The target is the tail-length tape-measure-like protein of Glossina hytrovirus: MHILAATMNELKLLIQQAIRNTKELMQTIAVLGEQMPSKREEVEKSYRELIEKSEMLQTMIESLDTFHRNNEATIHHLKKINMFLEEEHARLKMKYLVL

The starting antibody Fv, numbered sequentially along its heavy (H:) and light (L:) chains, with target residues left unprefixed: VH: QVQLQESGAELVRPGASVKLSCKASGYTYTGNRINWVKQRPGQGLEWIGNIHLSKGITNYNQKFKDKATLTVDKSSNTAYIQLSSPTSEDSAVYYCTRKQRQIPYWGQGTTLTVSA VL: DIQLTQSPALMSASPGEKVTMTCSASSSAVYMYWYQQKPRSSPKPWIYLIYFLVSGVPARFSGSGSGTSYSLTISSMEAEDAATYYCQQTFNYPFTFGGGTKLELK

Co-folded model of the target and the binder:
């Protein structure tokens, strides 16, 4: 569990770095579009591609967060089931060992 | 051709939960998220949140996190917004929107009236 | 959060006048979208990615800007251009709209 959480955190950091790099590149391209109107068709293509990549990367982070929350909820549920089963096992063991 | 078909106008009493739909049609390479936008009469536009049609992953504006619930039916490519405990403040036109190659597309809007 | 402030909130123009309205962002928005809305109608996409006109938008419209400052310009006002115009950023969550500029025919 802690090893999986550490791996998930490393993946998130890498994806976040990629998002920052993509956003920084978009800002550079914005300057090109402002300074060179003749290049705006290339700017449109670059914006479209970079925005779509940034959206994909953001979706990957959100998917990782959802996976992590679902796993935490499942672990919590399984712990409750095991506590119940352990209590019932102890209760039945006492009942039949006395009898 | 990208198209968004929204459900019809709704009149509800306060507290009666309501669910609005947005069916996405047309083939698209990108724009897998449906955004929801609120506009009260005579007022500006507010982004409520969005949902990924195939993955069901949501993003909410903090203002609407306790009011709106976004869901999707992946088999019908339909997004939904459910409004909990509606009040007169929720009376508005609700738009669904999508982008294809970064060009926005809007539904015609669904008018919700919450009567006193 | 990136807050968008549109100026002016209300303006008038006579036919043939050049119209310019602005959208100021509280931090870099990188790119901008513009919408036109007439009474009793849904907002219509008008300009995408700062510069590019949505199909069917008249060539008298143009967009410009970068960083925190963006503008919509009508080179020569026509009666059908009377509407409310909204800017929108989708660079960072939450997505936000400006408060609108209402353009009236003088």
């Amino acid at each position: 569990m802690h090893i999986l959480a550490a791996t998930m955190n490393e993946l998130k950091l890498l994806i976040q770095q990629a998002i920052r790099n993509t956003k920084e590149l978009m800002q550079t391209i914005a300057v090109l579009g402002e300074q060179m109107p003749s290049k705006r068709e290339e700017v449109e293509k670059s914006y479209r591609e970079l925005i779509e990549k940034s959206e994909m990367l953001q979706t990957m982070i959100e998917s990782l967060d959802t996976f992590h929350r679902n796993n935490e909820a499942t672990i919590h549920h399984l712990k409750k089931i095991n506590m119940f089963l352990e209590e019932e096992h102890a209760r039945l063991k006492m009942k039949y060992l006395v009898l | 051709q990208v198209q968004l078909q929204e459900s019809g106008a709704e009149l509800v009493r306060p507290g009666a939960s309501v669910k609005l739909s947005c069916k996405a049609s047309g083939y698209t390479y990108t724009g897998n998220r449906i955004n929801w936008v609120k506009q009260r009469p005579g007022q500006g536009l507010e982004w409520i949140g969005n949902i990924h049609l195939s993955k069901g992953i949501t993003n909410y504006n903090q203002k609407f996190k306790d009011k709106a619930t976004l869901t999707v039916d992946k088999s019908s490519n339909t997004a939904y917004i459910q409004l909990s405990s509606p009040t007169s403040e929720d009376s508005a036109v609700y738009y669904c929107t999508r982008k294809q190659r970064q060009i926005p597309y809007w539904g015609q809007g669904t008018t919700l009236t919450v009567s006193a | 959060d990136i807050q968008l402030t549109q100026s002016p909130a209300l303006m008038s123009a006579s036919p043939g006048e050049k119209v310019t309205m602005t959208c100021s962002a509280s931090s870099s928005a990188v790119y901008m979208y513009w919408y036109q809305q007439k009474p009793r109608s849904s907002p219509k996409p008008w300009i995408y990615l700062i510069y590019f006109l949505v199909s069917g938008v008249p060539a008298r419209f143009s967009g410009s800007g970068s960083g925190t400052s963006y503008s919509l310009t009508i080179s020569s006002m026509e009666a059908e251009d009377a509407a409310t115009y909204y800017c929108q950023q989708t660079f960072n969550y939450p997505f936000t709209f400006g408060g609108g500029t209402k353009l009236e025919l003088k």

Every structure and every change in binding here is a computer prediction, not a measurement.

## Trial 1

We begin with H:histidine 52 to tyrosine and L:tyrosine 51 to valine. The histidine only grazes Thr59, while the tyrosine lies against Arg40 and hydrogen-bonds to the backbone of Glu34. The result is a far poorer predicted binder that cannot be placed reliably on the target. Either mutation could be responsible, and the starting design remains our baseline.

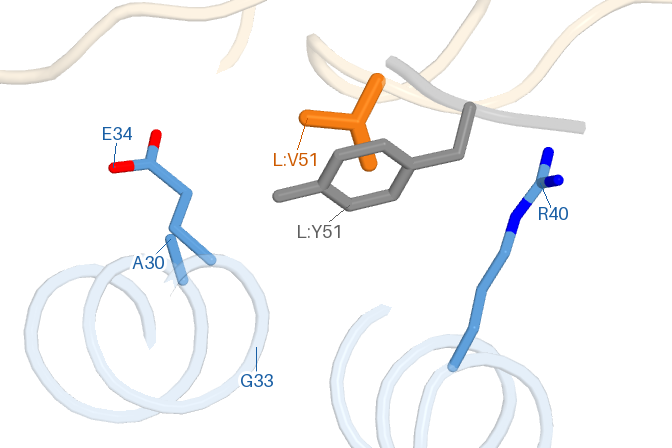
L:tyrosine 51 to valine near Glu34 and Arg40, with the old side chain gray, the new one orange and target residues blue. Throughout, dashed lines are the polar contacts of just the one model drawn; the description keeps to bonds found in a majority of the models.

## Trial 2

Next come L:tyrosine 51 to lysine and L:phenylalanine 52 to isoleucine, in the second light-chain binding loop. Both rings touch Arg40, and the phenylalanine also meets Glu44. The modelled interface deteriorates, leaving no trustworthy arrangement to inspect. Losing both rings, or putting a positive charge near Arg40, may be the cause.

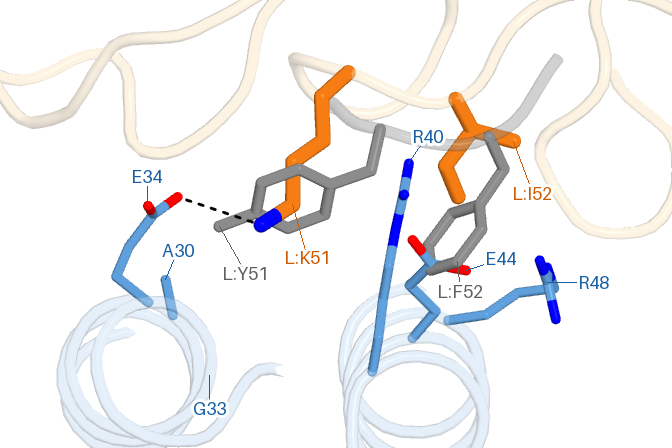
L:tyrosine 51 to lysine and L:phenylalanine 52 to isoleucine, near Glu34, Arg40 and Glu44.

## Trial 3

Now take H:isoleucine 57 to leucine, which rests against Glu62 and Ser63, and L:phenylalanine 91 to isoleucine, against Lys23 and Met26. This is a better predicted binder, and it becomes the baseline. The new side chains keep only Glu62 and Lys23, respectively, but H:Lys99 gains a salt bridge with Glu55. Perhaps the antibody settles differently; we cannot credit either mutation alone.

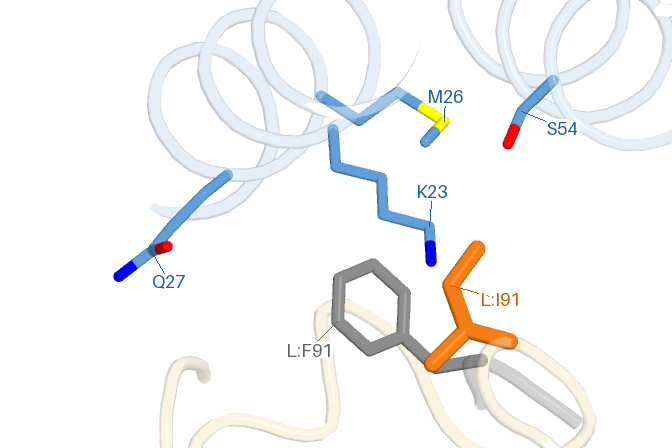
L:phenylalanine 91 to isoleucine, near Lys23, Met26 and Gln27.

## Trial 4

We pair L:tyrosine 31 to isoleucine with L:tyrosine 51 to phenylalanine. The first tyrosine touches Tyr47 and Ile51. The second touches Gly33 and Arg40 and hydrogen-bonds to the backbone of Ala30 and Glu34. The modelled interface improves, so both mutations are carried forward. L:Ile31 retains Ile51, while L:Phe51 lies across Ala30, Gly33, Glu34 and Arg40. The hydroxyl's hydrogen bonds appear dispensable, though either mutation could supply the gain.

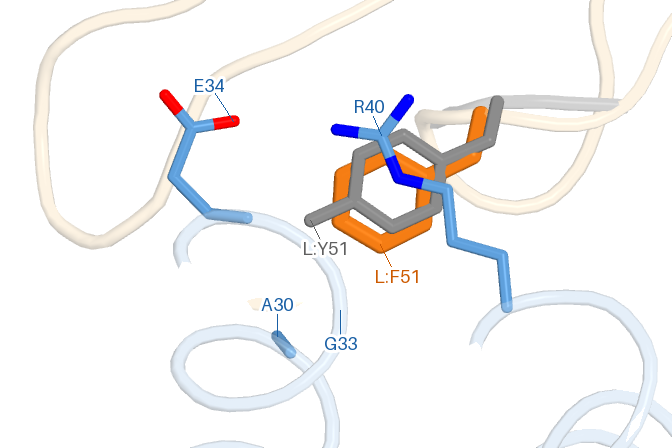
L:tyrosine 51 to phenylalanine, near Ala30, Gly33, Glu34 and Arg40.

## Trial 5

Here is L:leucine 49 to tryptophan, at a position facing Tyr47, Arg48 and Ile51. We get a better predicted binder and a new baseline. Tryptophan keeps those neighbours and reaches Glu44, although H:Gln102 loses its contacts with Arg48, Ile51 and Glu52. The broad ring probably covers more of this patch, where aromatic, aliphatic and arginine side chains all make suitable partners.

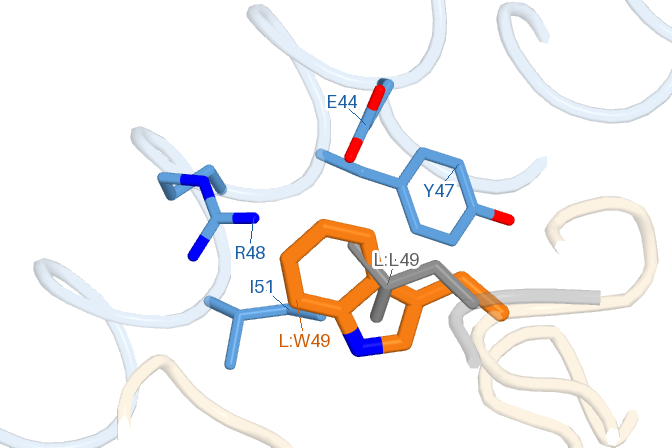
L:leucine 49 to tryptophan, near Glu44, Tyr47, Arg48 and Ile51.

## Trial 6

Consider L:phenylalanine 51 to alanine. The ring currently spans Ala30, Gly33, Glu34, Arg40 and Val43. The modelled interface deteriorates sharply. Alanine manages only a backbone hydrogen bond to Arg40, and L:Ser66 loses touch with Ala30 and Val31. A methyl group is presumably too small to cover this surface.

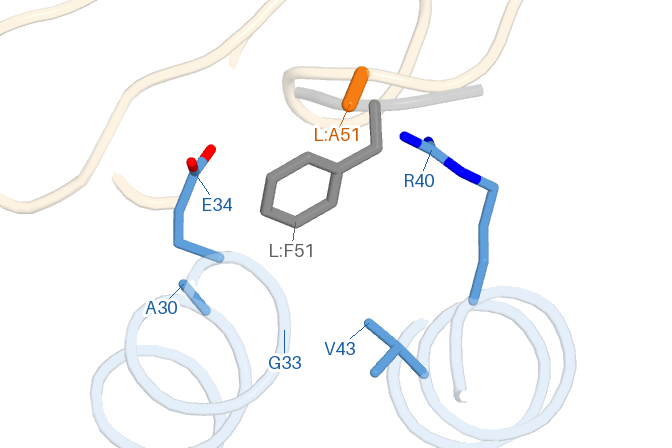
L:phenylalanine 51 to alanine, near Ala30, Gly33, Glu34, Arg40 and Val43.

## Trial 7

In the first light-chain loop we try L:valine 30 to asparagine. Valine nestles against Met26 and Gln27, and its backbone hydrogen-bonds to Tyr47. Predicted binding is about the same, so valine stays. Asparagine preserves these interactions and adds Ala30, suggesting that a compact polar side chain serves equally well.

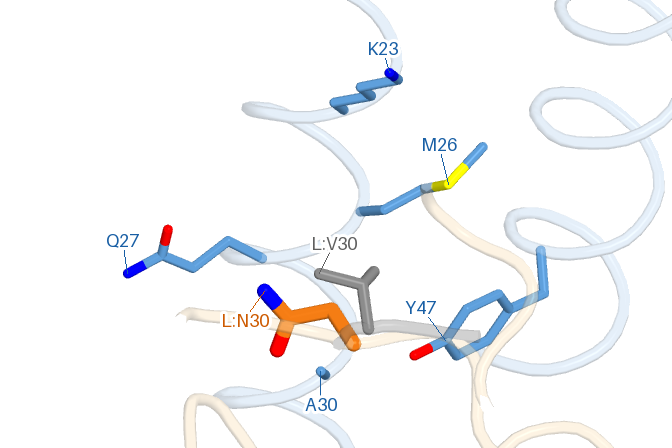
L:valine 30 to asparagine, near Met26, Gln27, Ala30 and Tyr47.

## Trial 8

The third heavy-chain loop receives H:arginine 101 to glutamine. Arginine hydrogen-bonds to Arg48 through its own backbone. The modelled interface is essentially unchanged, and so is the baseline. Glutamine makes the same bond, as we might expect when the side chain takes no part in it.

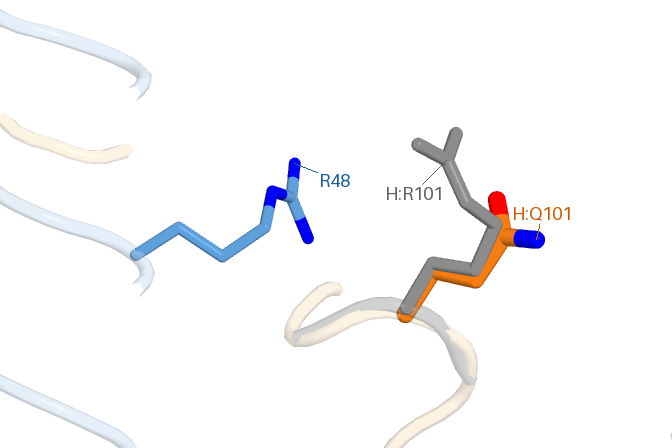
H:arginine 101 to glutamine, near Arg48.

## Trial 9

This trial combines L:valine 30 to leucine, beside Met26, Gln27 and Tyr47, with L:tryptophan 49 to glutamate, over Glu44, Tyr47, Arg48 and Ile51. It is a much poorer predicted binder, with no dependable position on the target. Glutamate gives up the ring and could repel Glu44, a plausible explanation, but leucine may contribute too.

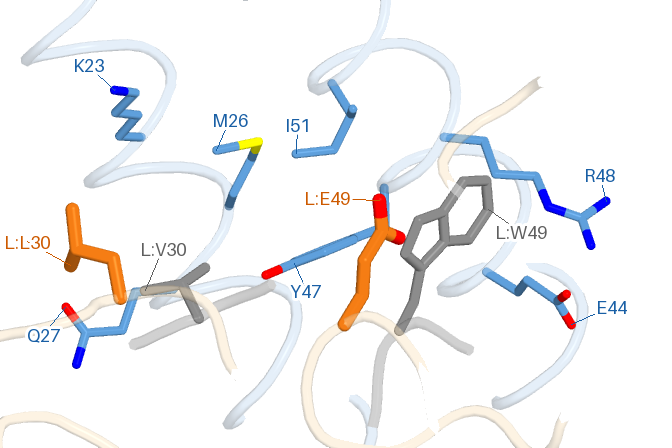
L:valine 30 to leucine and L:tryptophan 49 to glutamate, near Met26, Gln27, Glu44, Tyr47, Arg48 and Ile51.

## Trial 10

Now we make H:arginine 101 to alanine and L:phenylalanine 51 to leucine. The arginine has its backbone bond to Arg48, and the phenylalanine its patch from Ala30 to Val43. The modelled interface deteriorates. Alanine keeps the backbone bond, whereas leucine touches only Gly33 and Arg40. That shrunken coverage is the likelier cause, although the mutations are not separated.

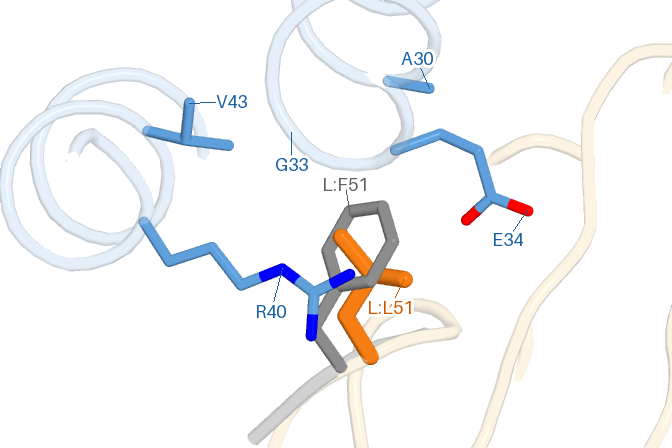
L:phenylalanine 51 to leucine, near Ala30, Gly33, Glu34, Arg40 and Val43.

## Trial 11

What about L:phenylalanine 51 to tryptophan, over that same patch? It is neither a better nor a poorer predicted binder, and phenylalanine stays. Tryptophan covers the same residues and hydrogen-bonds to Glu34, but L:Val30 loses its bond to Tyr47, and L:Ile31 trades Ile51 for Tyr47. Gains and losses may cancel, with either aromatic ring fitting the site.

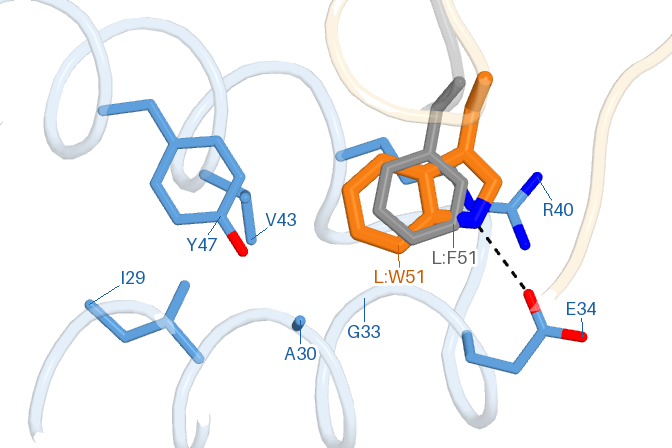
L:phenylalanine 51 to tryptophan, near Ala30, Gly33, Glu34, Arg40 and Val43.

## Trial 12

We turn to H:lysine 99 to isoleucine, the salt-bridge partner of Glu55. A poorer predicted binder results. Isoleucine makes no lasting contact, and hydrogen bonds from H:Gln102 to Glu55, H:Arg101 to Arg48 and L:Ile91 to Lys23 disappear. H:Arg33 picks up a salt bridge with Glu55, but apparently cannot replace the lysine's contribution.

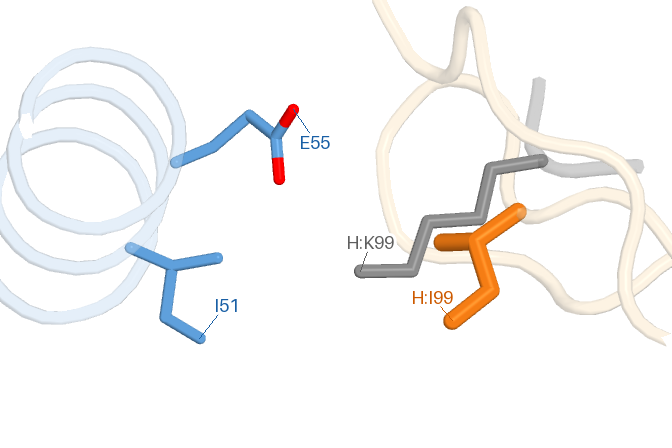
H:lysine 99 to isoleucine, near Ile51 and Glu55.

## Trial 13

Take H:leucine 57 to tyrosine together with L:phenylalanine 52 to arginine. The leucine leans on Glu62, and the phenylalanine on Arg40, Val43 and Glu44. The modelled interface deteriorates badly, and no convincing complex emerges. Crowding by tyrosine or repulsion between the new arginine and Arg40 is possible, but we have no contacts to judge by.

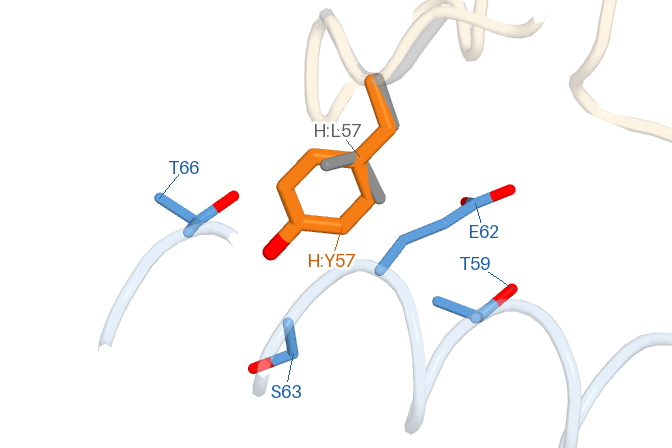
H:leucine 57 to tyrosine, near Thr59, Glu62, Ser63 and Thr66.

## Trial 14

Here we have H:threonine 30 to valine and L:phenylalanine 52 to tyrosine. The threonine has no persistent target contact in the baseline, and the phenylalanine meets Arg40, Val43 and Glu44. The design is a far poorer predicted binder, without a reliable placement. The known contacts do not explain so large a loss from such modest changes.

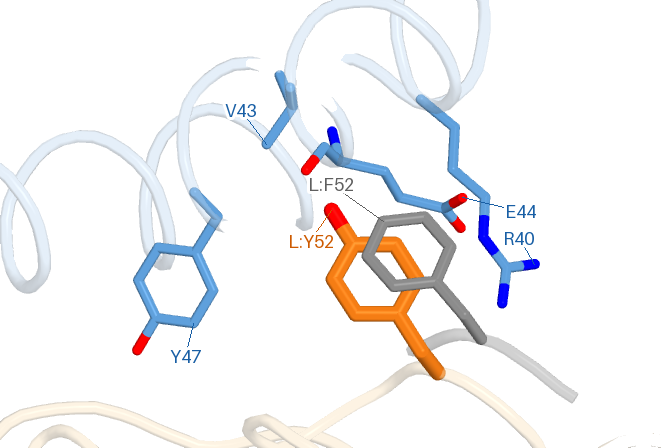
L:phenylalanine 52 to tyrosine, near Arg40, Val43, Glu44 and Tyr47.

## Trial 15

L:phenylalanine 52 to tyrosine, by Arg40, Val43 and Glu44, now accompanies H:leucine 57 to glycine, by Glu62. The modelled interface deteriorates. Glycine hardly reaches Glu62. Tyrosine touches Arg40 and Glu44 and forms hydrogen bonds there, but loses Val43, while neighbouring L:Phe51 loses Ala30 and Val43. The hydroxyl may disturb the loop's fit, although it is never tested alone.

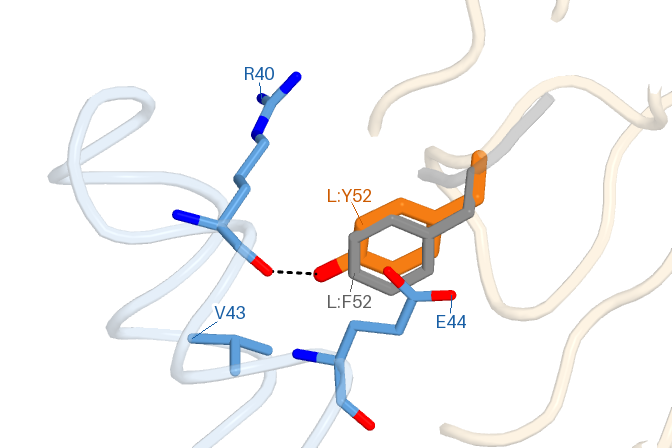
L:phenylalanine 52 to tyrosine, near Arg40, Val43 and Glu44.

## Trial 16

The mutation is H:asparagine 59 to serine, at a residue that hydrogen-bonds to Glu62. The modelled interface holds about steady, and we keep asparagine. Serine also bonds to Glu62, and H:Leu57 picks up Ser63. Either small hydrogen-bond donor seems adequate.

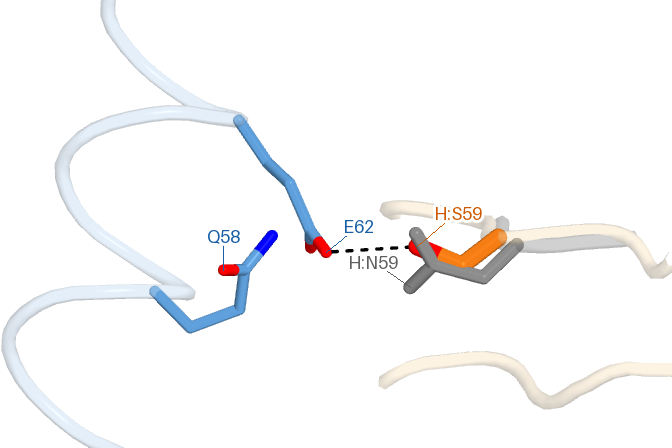
H:asparagine 59 to serine, near Gln58 and Glu62.

## What the predictions favor

The best design is the baseline from trial 5, carrying H:Leu57, L:Ile31, L:Trp49, L:Phe51 and L:Ile91: VH: QVQLQESGAELVRPGASVKLSCKASGYTYTGNRINWVKQRPGQGLEWIGNIHLSKGLTNYNQKFKDKATLTVDKSSNTAYIQLSSPTSEDSAVYYCTRKQRQIPYWGQGTTLTVSA VL: DIQLTQSPALMSASPGEKVTMTCSASSSAVIMYWYQQKPRSSPKPWIYWIFFLVSGVPARFSGSGSGTSYSLTISSMEAEDAATYYCQQTINYPFTFGGGTKLELK

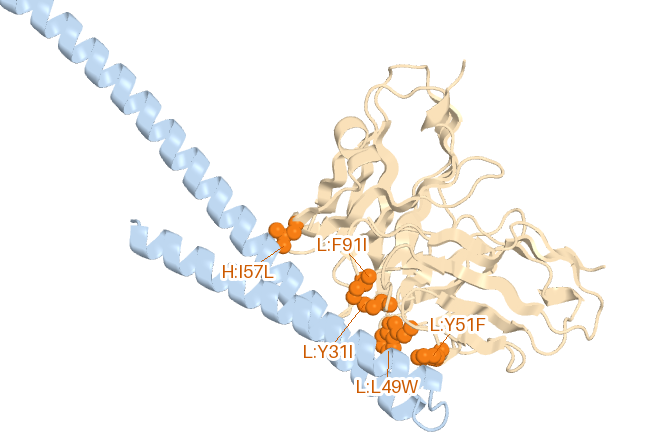
The whole final complex, with the target pale blue, the binder pale orange and side chains that differ from the start as orange spheres.

It is a far better predicted binder than the start, though its modelled interface is only moderately certain.

Against this helical target, the predictions favor broad aromatic side chains in the second light-chain loop. L:Trp49 covers Glu44, Tyr47, Arg48 and Ile51, and phenylalanine or tryptophan at L:51 covers the patch from Ala30 to Val43. L:Phe52 is worth keeping, although its replacements all come with other mutations.

On the heavy chain, they favor positive and polar partners for the target's glutamates: H:Lys99 for Glu55, and asparagine or serine at H:59 for Glu62, which the untested H:Arg33 also engages. H:Leu57, L:Ile31 and L:Ile91 add aliphatic contacts, though their separate contributions are unknown. There is some freedom at L:30, which accepts asparagine, and at H:101, which binds through its backbone.

The predictions argue against shrinking L:51 or replacing H:Lys99 with a hydrophobic residue and, less directly, against putting charges in place of the rings at L:49, L:51 and L:52.